Edits to a helical minibinder of an alphaproteobacterial exonuclease domain-containing protein

The starting design was a 67-residue, three-helix minibinder that lay against its target, an exonuclease domain-containing protein from Alphaproteobacteria, mainly through its first and third helices. All structures and binding effects were computed rather than measured.

Target sequence: MHLTAAIPKAPPLAGAFRFFALDVETANRQRSSICQIGIAGVRPDNSIETWSTYVDPLTEDWSCTRIHGITARTVVGAPVFPDVLPLLSGMLNGFTVYQHSHFDKGAVNSACGLAGITPPDWKWMDSLIVARRAWPELRGNGGHGLGNLKTYLGLNFEHHDAEEDARAAAEVVLHAERRRAD

Starting design: HHHHHLSEEDLEKLEDLFDDLLSAVGGDFARATRIMQDWLRDAAAHGDDFALFYHRFSKFIRRLRRQ

Predicted starting complex, target first:
Amino acid sequence: MHLTAAIPKAPPLAGAFRFFALDVETANRQRSSICQIGIAGVRPDNSIETWSTYVDPLTEDWSCTRIHGITARTVVGAPVFPDVLPLLSGMLNGFTVYQHSHFDKGAVNSACGLAGITPPDWKWMDSLIVARRAWPELRGNGGHGLGNLKTYLGLNFEHHDAEEDARAAAEVVLHAERRRAD
Amino acid sequence: HHHHHLSEEDLEKLEDLFDDLLSAVGGDFARATRIMQDWLRDAAAHGDDFALFYHRFSKFIRRLRRQ
Repeated sequence: MHLTAAIPKAPPLAGAFRFFALDVETANRQRSSICQIGIAGVRPDNSIETWSTYVDPLTEDWSCTRIHGITARTVVGAPVFPDVLPLLSGMLNGFTVYQHSHFDKGAVNSACGLAGITPPDWKWMDSLIVARRAWPELRGNGGHGLGNLKTYLGLNFEHHDAEEDARAAAEVVLHAERRRAD
Repeated sequence: HHHHHLSEEDLEKLEDLFDDLLSAVGGDFARATRIMQDWLRDAAAHGDDFALFYHRFSKFIRRLRRQ
């Protein structure tokens, strides 16, 4: 019998998508210590759907709780990364996957390495690079981090987690596309 | 220890990070400088590479904006 106490928001995303964004939170400084994964899928009509899950990183080192608020208690009963990876592959294989910097790819690859699993070969793209090209005026004027971009673009979200960050990264790409079209 | 310098891309990201921090503290340059120095010192003490430093600090800065 397999027991899960995690609170996943919804079934994995399905249907037609243009691209995805992915964000992770880690329990500590080790990239393999993923404790939350957020996904945002952009549909052909540019609507965004999100999905997230907590992950049990199997660690006693929770030094990053100060940054994201996730504790050892939060992940009690959550799936371990090898159990989450098939869900990610089912959603993301064959698609472009945005991250806002180069950290998230490294985290996924490190978690795969720890589990003895071949990392997925997703087409990673960097929404930070997209933002720097689209809004050069933010240099010296708030920068291109998701925090400032959320304010600058007027984006509002319900949560302070990997799901919010994944959605924000997807929104950045969509806003940049609209700016190019103008 | 073979190579220890920041790439041109990393230096640009560091400048962006300081801009984000300065905005998050309401333009208080002295406070922004103190925070950046503390975080760089902490990263050096733990041997963090730039990608890890950027990830952690950018999420911290976002938390600052909410306060």

Helix 1 presented acidic side chains to the target's R132 and its glycine-rich loop from R139 to G145. The end of helix 2 and the following loop formed salt bridges with target R29 and R31. Helix 3 rested on target F103, L128 and I67 and directed its K59 into an acidic cluster formed by target D23, E25 and D165. This design served as the first lead.

The predicted effect of E9Q+D16Y+H55M was much weaker binding. In the current lead, binder E9 lay near the like-charged target D126, D16 contacted target G143 and hydrogen-bonded to H144, and H55 rested on target F103. The mutant could not be placed reliably on the target, and the loss could not be assigned to one edit.

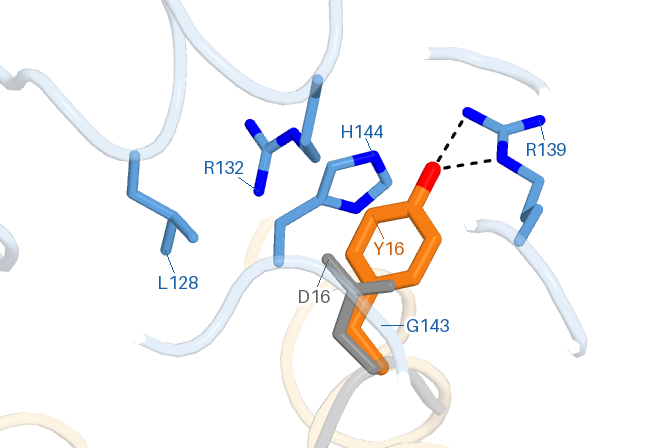
D16Y is shown with the old side chain in gray, the new one in orange, and target residues including R132, G143 and H144 in blue. Dashes in these pictures mark polar contacts in a single prediction; the discussion ignores those that don't recur across predictions.

As a variant of the current lead, D48I was predicted to be a far weaker binder. The aspartate, in the loop before helix 3, had lain against target R29 and formed a salt bridge with it. No dependable complex emerged for isoleucine, which suggested that this charge pair helped anchor the loop.

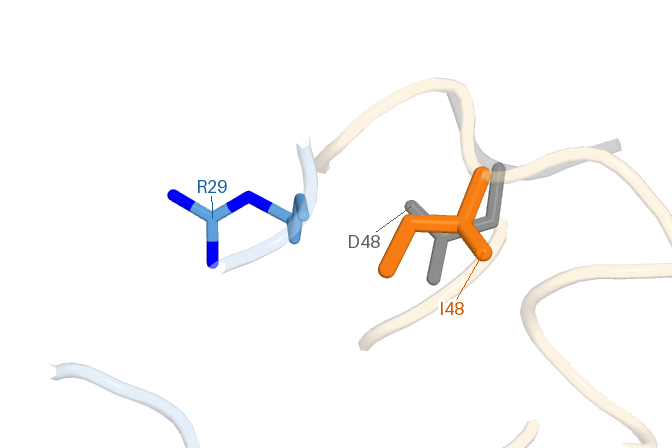
D48I is shown beside target R29.

With D20E installed, the design was expected to bind about equally well. The helix 1 residue kept its backbone hydrogen bond to target G142, and the longer side chain reached target G145 and bonded to its backbone. These additions brought no evident benefit, and the edit was not retained.

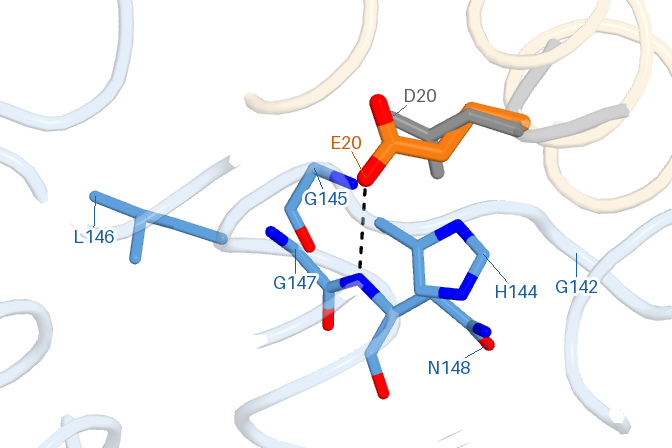
D20E is shown with target G142, G145 and N148.

R56I left predicted binding neither stronger nor weaker. Isoleucine kept the helix 3 contact with target I67 but gave up both the packing and the charge repulsion with target R29, changes that may have offset each other. The current lead stood.

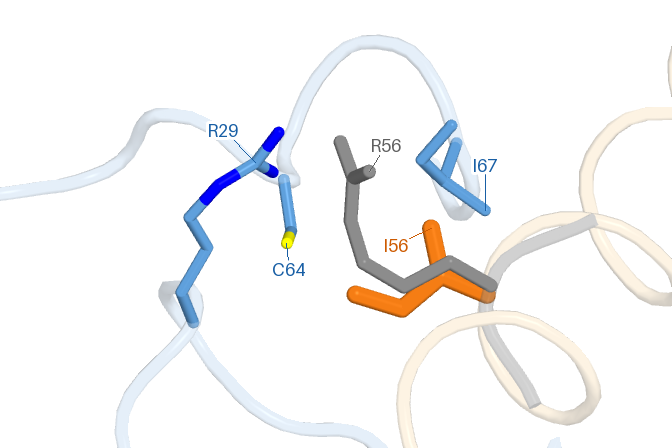
R56I is shown with target R29, C64 and I67.

The D16S mutant was modelled as a much weaker binder. Aspartate had fitted against target G143 and H144 and hydrogen-bonded to the histidine, whereas the shorter serine only grazed this loop. The reach and charge of the carboxylate therefore appeared important for holding helix 1.

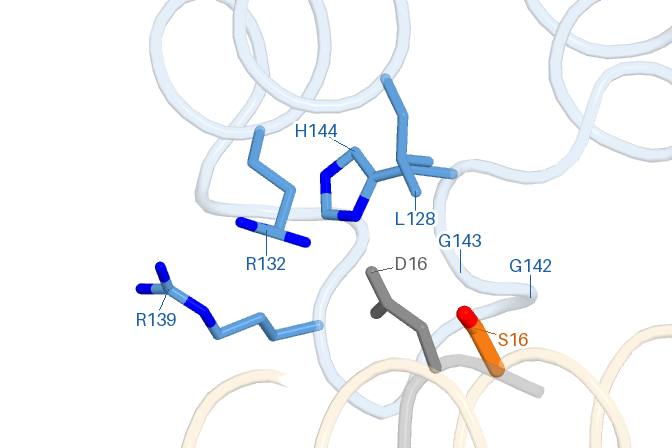
D16S is shown with target R132, G143 and H144.

Installing R56P gave a far inferior binder in the prediction. Arginine had contacted target R29 and I67, but no credible binding mode was found with proline. Because isoleucine was tolerated here, the probable cause was distortion of helix 3 by proline, which cannot donate a backbone hydrogen bond.

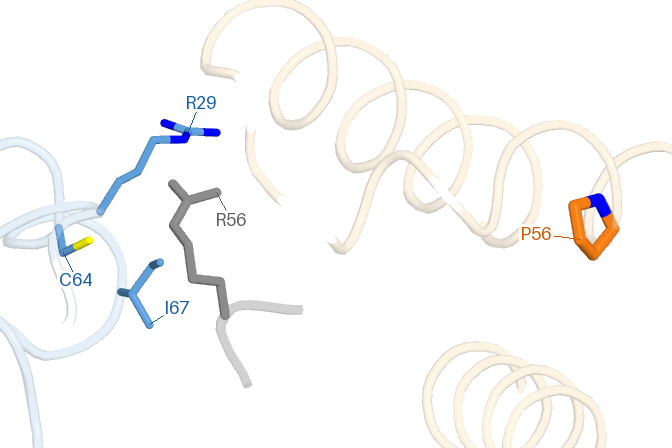
R56P is shown laid onto the earlier design's pose, near target R29, C64 and I67.

The expected effect of L52F+R62Q+R66K was essentially unchanged binding. In helix 3, F52 covered target R29 and F103 as leucine had. Binder Q62 exchanged a salt bridge with target D165 for a hydrogen bond to target K150, previously a like-charged neighbour. Binder K66 still touched target H160 but lost the hydrogen bond to it and the salt bridge to target E164. Gains and losses may have balanced, and none of the edits was kept.

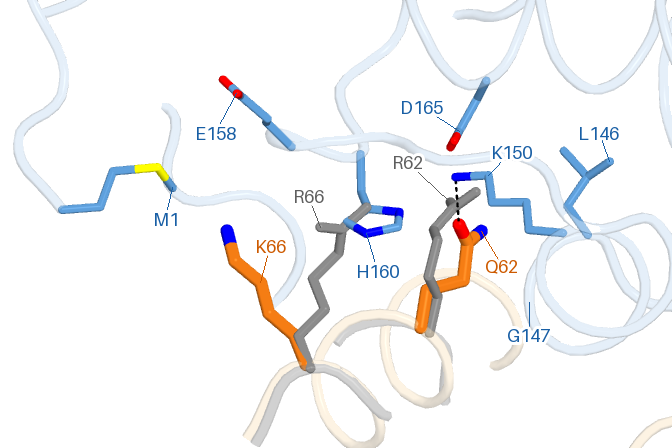
R62Q and R66K are shown with target G147, K150, H160 and D165.

Relative to the current lead, E12V+K59E+R62L was a weaker predicted binder. Binder V12 and L62 lost salt bridges to target R132 and D165, respectively. E59 put a negative charge beside target D23, E25 and D165, all of which lysine had paired with. That reversal was a plausible cause, although it was not tested alone.

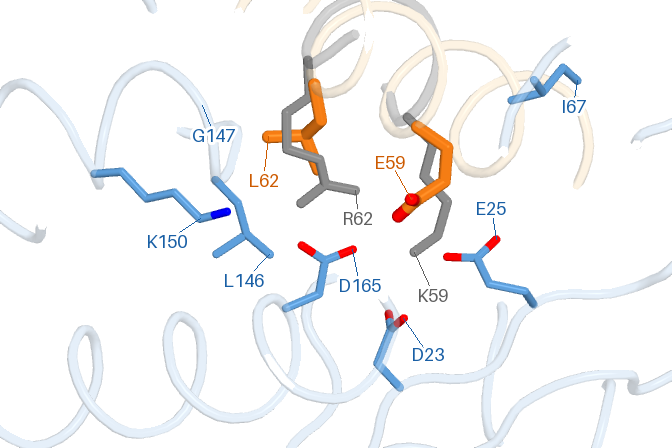
K59E and R62L are shown with target D23, E25, L146 and D165.

With K13N+E15Q+Y54F installed, the design was predicted to be a superior binder. In helix 1, K13 had hydrogen-bonded to target H102 and touched L128, whereas N13 bonded to target R132. Binder Q15 lost the salt bridge to target R139, and F54 preserved the tyrosine's packing against target S101 and L128. Nearby, binder E9 gained a hydrogen bond to target H102, and E12 a backbone hydrogen bond with target R132. This mutant became the current lead, with all three edits carried forward.

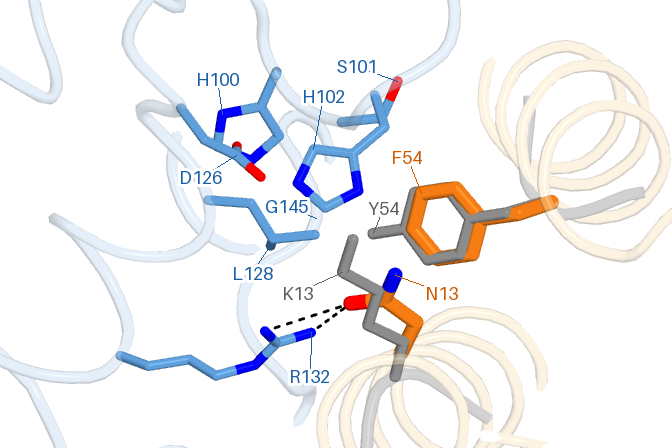
Y54F and K13N are shown with target S101, H102, L128 and R132.

The reversion N13K was expected to weaken binding. Lysine returned to target H102 and L128, and the hydrogen bonds recently gained by binder N13, E9 and E12 disappeared. This single edit supported a contribution from N13 itself, perhaps because a small neutral amide suits the surroundings of target R132 better than another positive charge. Asparagine stayed.

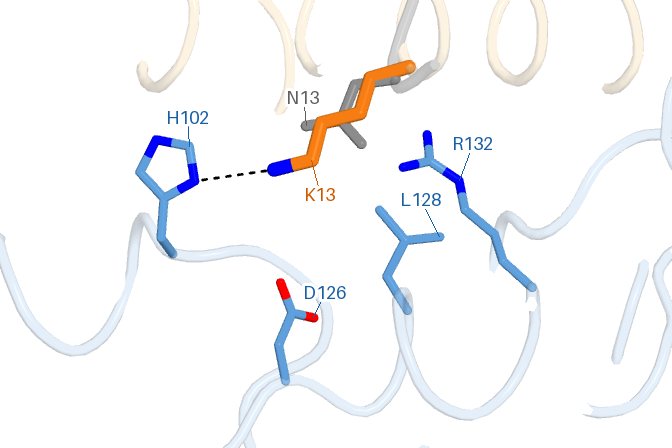
N13K is shown with target H102, L128 and R132.

As a variant of the current lead, S23Q was computed to be about as effective. Serine on helix 1 had scarcely reached target G142 and N148. Glutamine settled against G142, but binder D19 lost its contact with target G143, and the edit was not adopted.

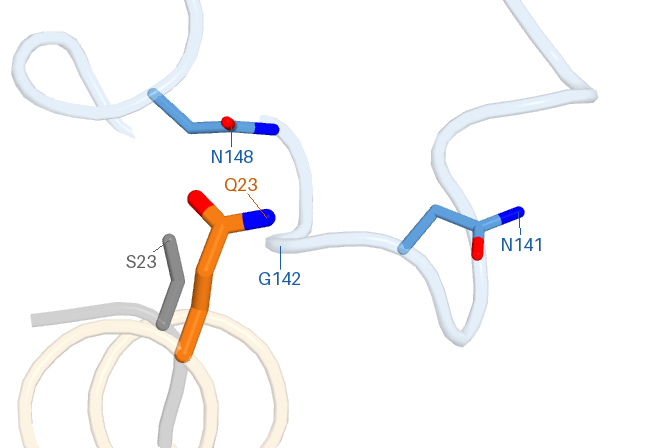
S23Q is shown with target N141, G142 and N148.

With E12Y+H46D+H55W in place, the design was predicted to be inferior. Binder Y12 spread over target R132, R139 and H144, at the cost of the backbone hydrogen bond with R132 and the salt bridge that glutamate by then made with R139. Binder W55 added target E25 and T26 to its F103 contact. D46 stayed against target R29, while binder D42 lost its salt bridge to that arginine. The extra aromatic packing seemingly did not repay the lost polar interactions, though the edits were not separated.

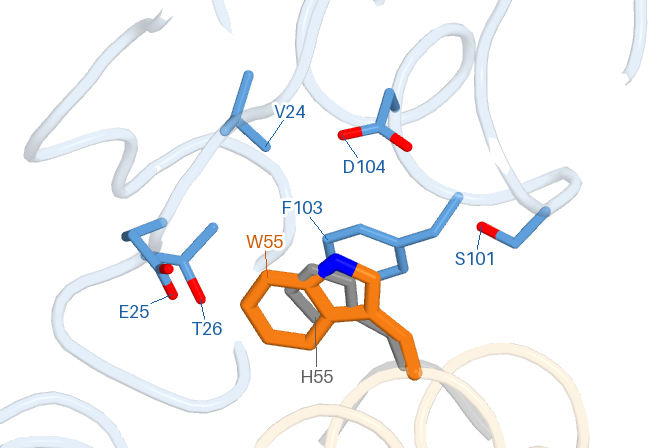
H55W is shown with target E25, T26 and F103.

D20T had little effect on predicted binding. In the current lead, D20 only brushed target G142, G145 and N148. Threonine hydrogen-bonded to the G142 backbone, while the bonds from binder E9 to target H102 and from E12 to target R132 were lost. The exchange appeared roughly even, and aspartate was kept.

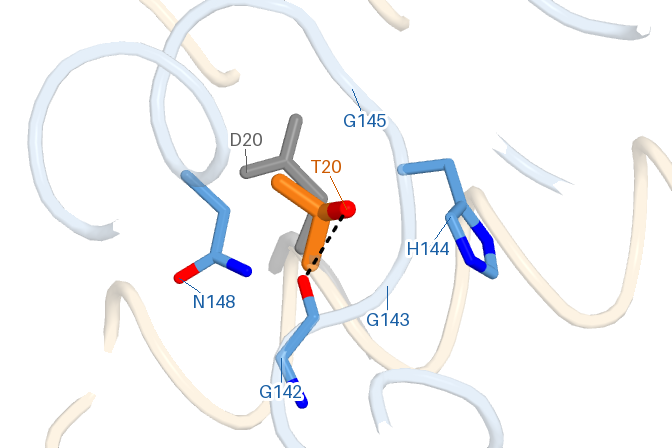
D20T is shown with target G142, G145 and N148.

The R62E mutant was a stronger predicted binder than the current lead. Arginine on helix 3 had lain against target L146 and G147 and paired with D165. Glutamate instead formed a salt bridge with target K150, and binder D20 gained a hydrogen bond to the backbone of target N148. These gains apparently outweighed the lost contacts, including that of binder E9 with target H102, and the nearness of the acidic target E164 and D165. R62E was incorporated into the current lead.

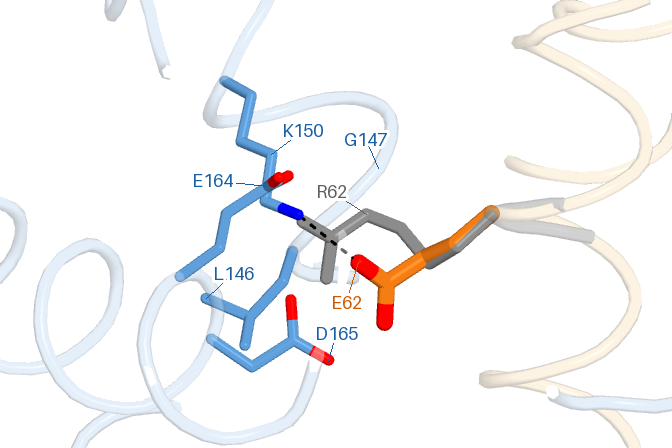
R62E is shown with target K150, E164 and D165.

With H55R installed, the design was modelled as an equivalent binder. Arginine maintained the contact with target F103 and added salt bridges to target D23 and D104 and a hydrogen bond to the backbone of target V24. The contacts did not explain the lack of improvement, and histidine remained.

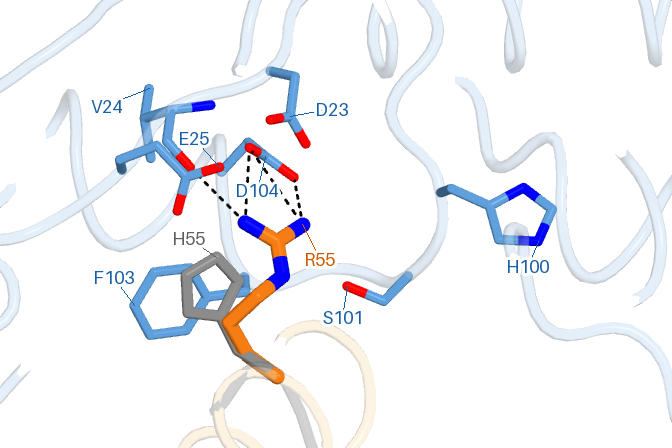
H55R is shown with target D23, V24, F103 and D104.

The computed effect of S23Q+H55I+R63V was a large loss of binding. Binder Q23 met target G142 and I55 still rested on target F103, but V63 all but lost the arginine's contact with target I67. Binder W39 also left I67, and D19 and D20 lost contacts with target G143 and N148, respectively. Since S23Q had been neutral in an earlier lead, the helix 3 edits were the likelier causes. Both introduced β-branched residues, which tend to destabilize helices.

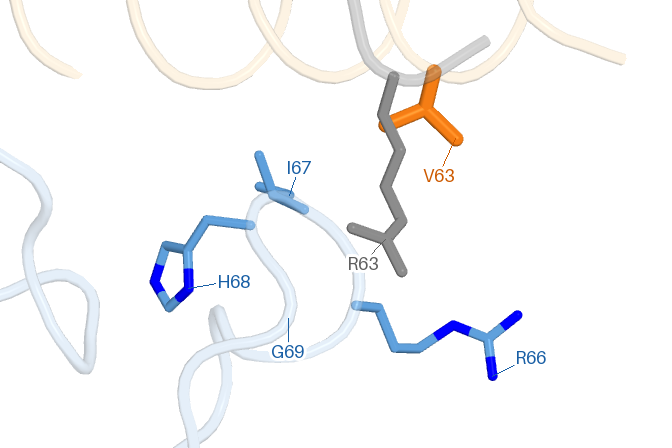
R63V is shown with target R66, I67, H68 and G69.

As a variant of the current lead, D20T+H46Q+R63L was predicted to bind more weakly. Binder T20 traded the hydrogen bond to target N148 for bonds to the backbones of target G142 and G145, and Q46 remained against target R29. Binder L63 hardly reached target I67, and W39 again lost its hold there. This repeated pattern suggested that covering I67 mattered, although position 63 was never edited alone.

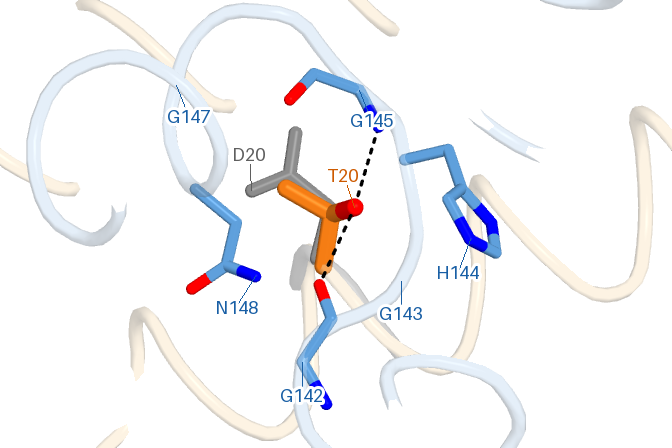
D20T is shown with target G142, H144, G145 and N148.

The best design overall was K13N+E15Q+Y54F+R62E, which had a confidently modelled interface and was predicted to bind better than the starting design.

Final design: HHHHHLSEEDLENLQDLFDDLLSAVGGDFARATRIMQDWLRDAAAHGDDFALFFHRFSKFIERLRRQ

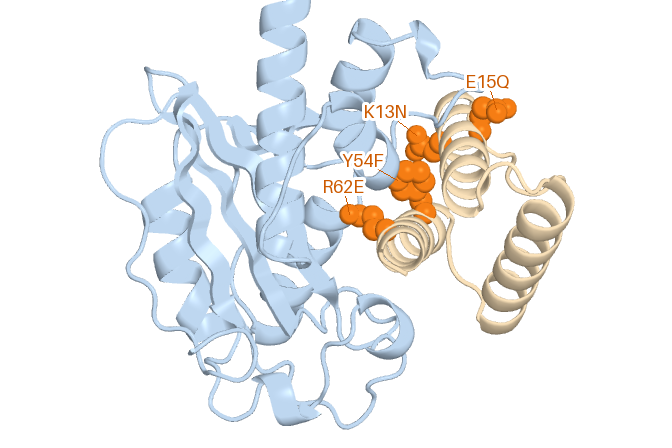
The whole final complex is shown with the target in pale blue, the binder in pale orange, and side chains that differ from the start as orange spheres.

The predictions favored a binder that met the target's basic residues with acidic or neutral polar side chains. The clearest support was for binder D16 at target H144 and R132, D48 at target R29, N13 at target R132, and E62 at target K150. Combined edits suggested, less firmly, keeping binder K59 in the target's acidic cluster, E12 near target R132 and R139, and the long R63 side chain over target I67. Hydrophobic contact came from leucine or phenylalanine at binder position 52 against target F103, and from an aromatic ring at position 54 against target L128.

Binder positions 20, 23, 55 and 56 each tolerated some substitution, but added contacts there did not improve predicted binding. The changes to avoid were serine at position 16, isoleucine at 48, lysine at 13 and proline within helix 3, and probably also a negative charge at 59 or a shorter aliphatic side chain at 63.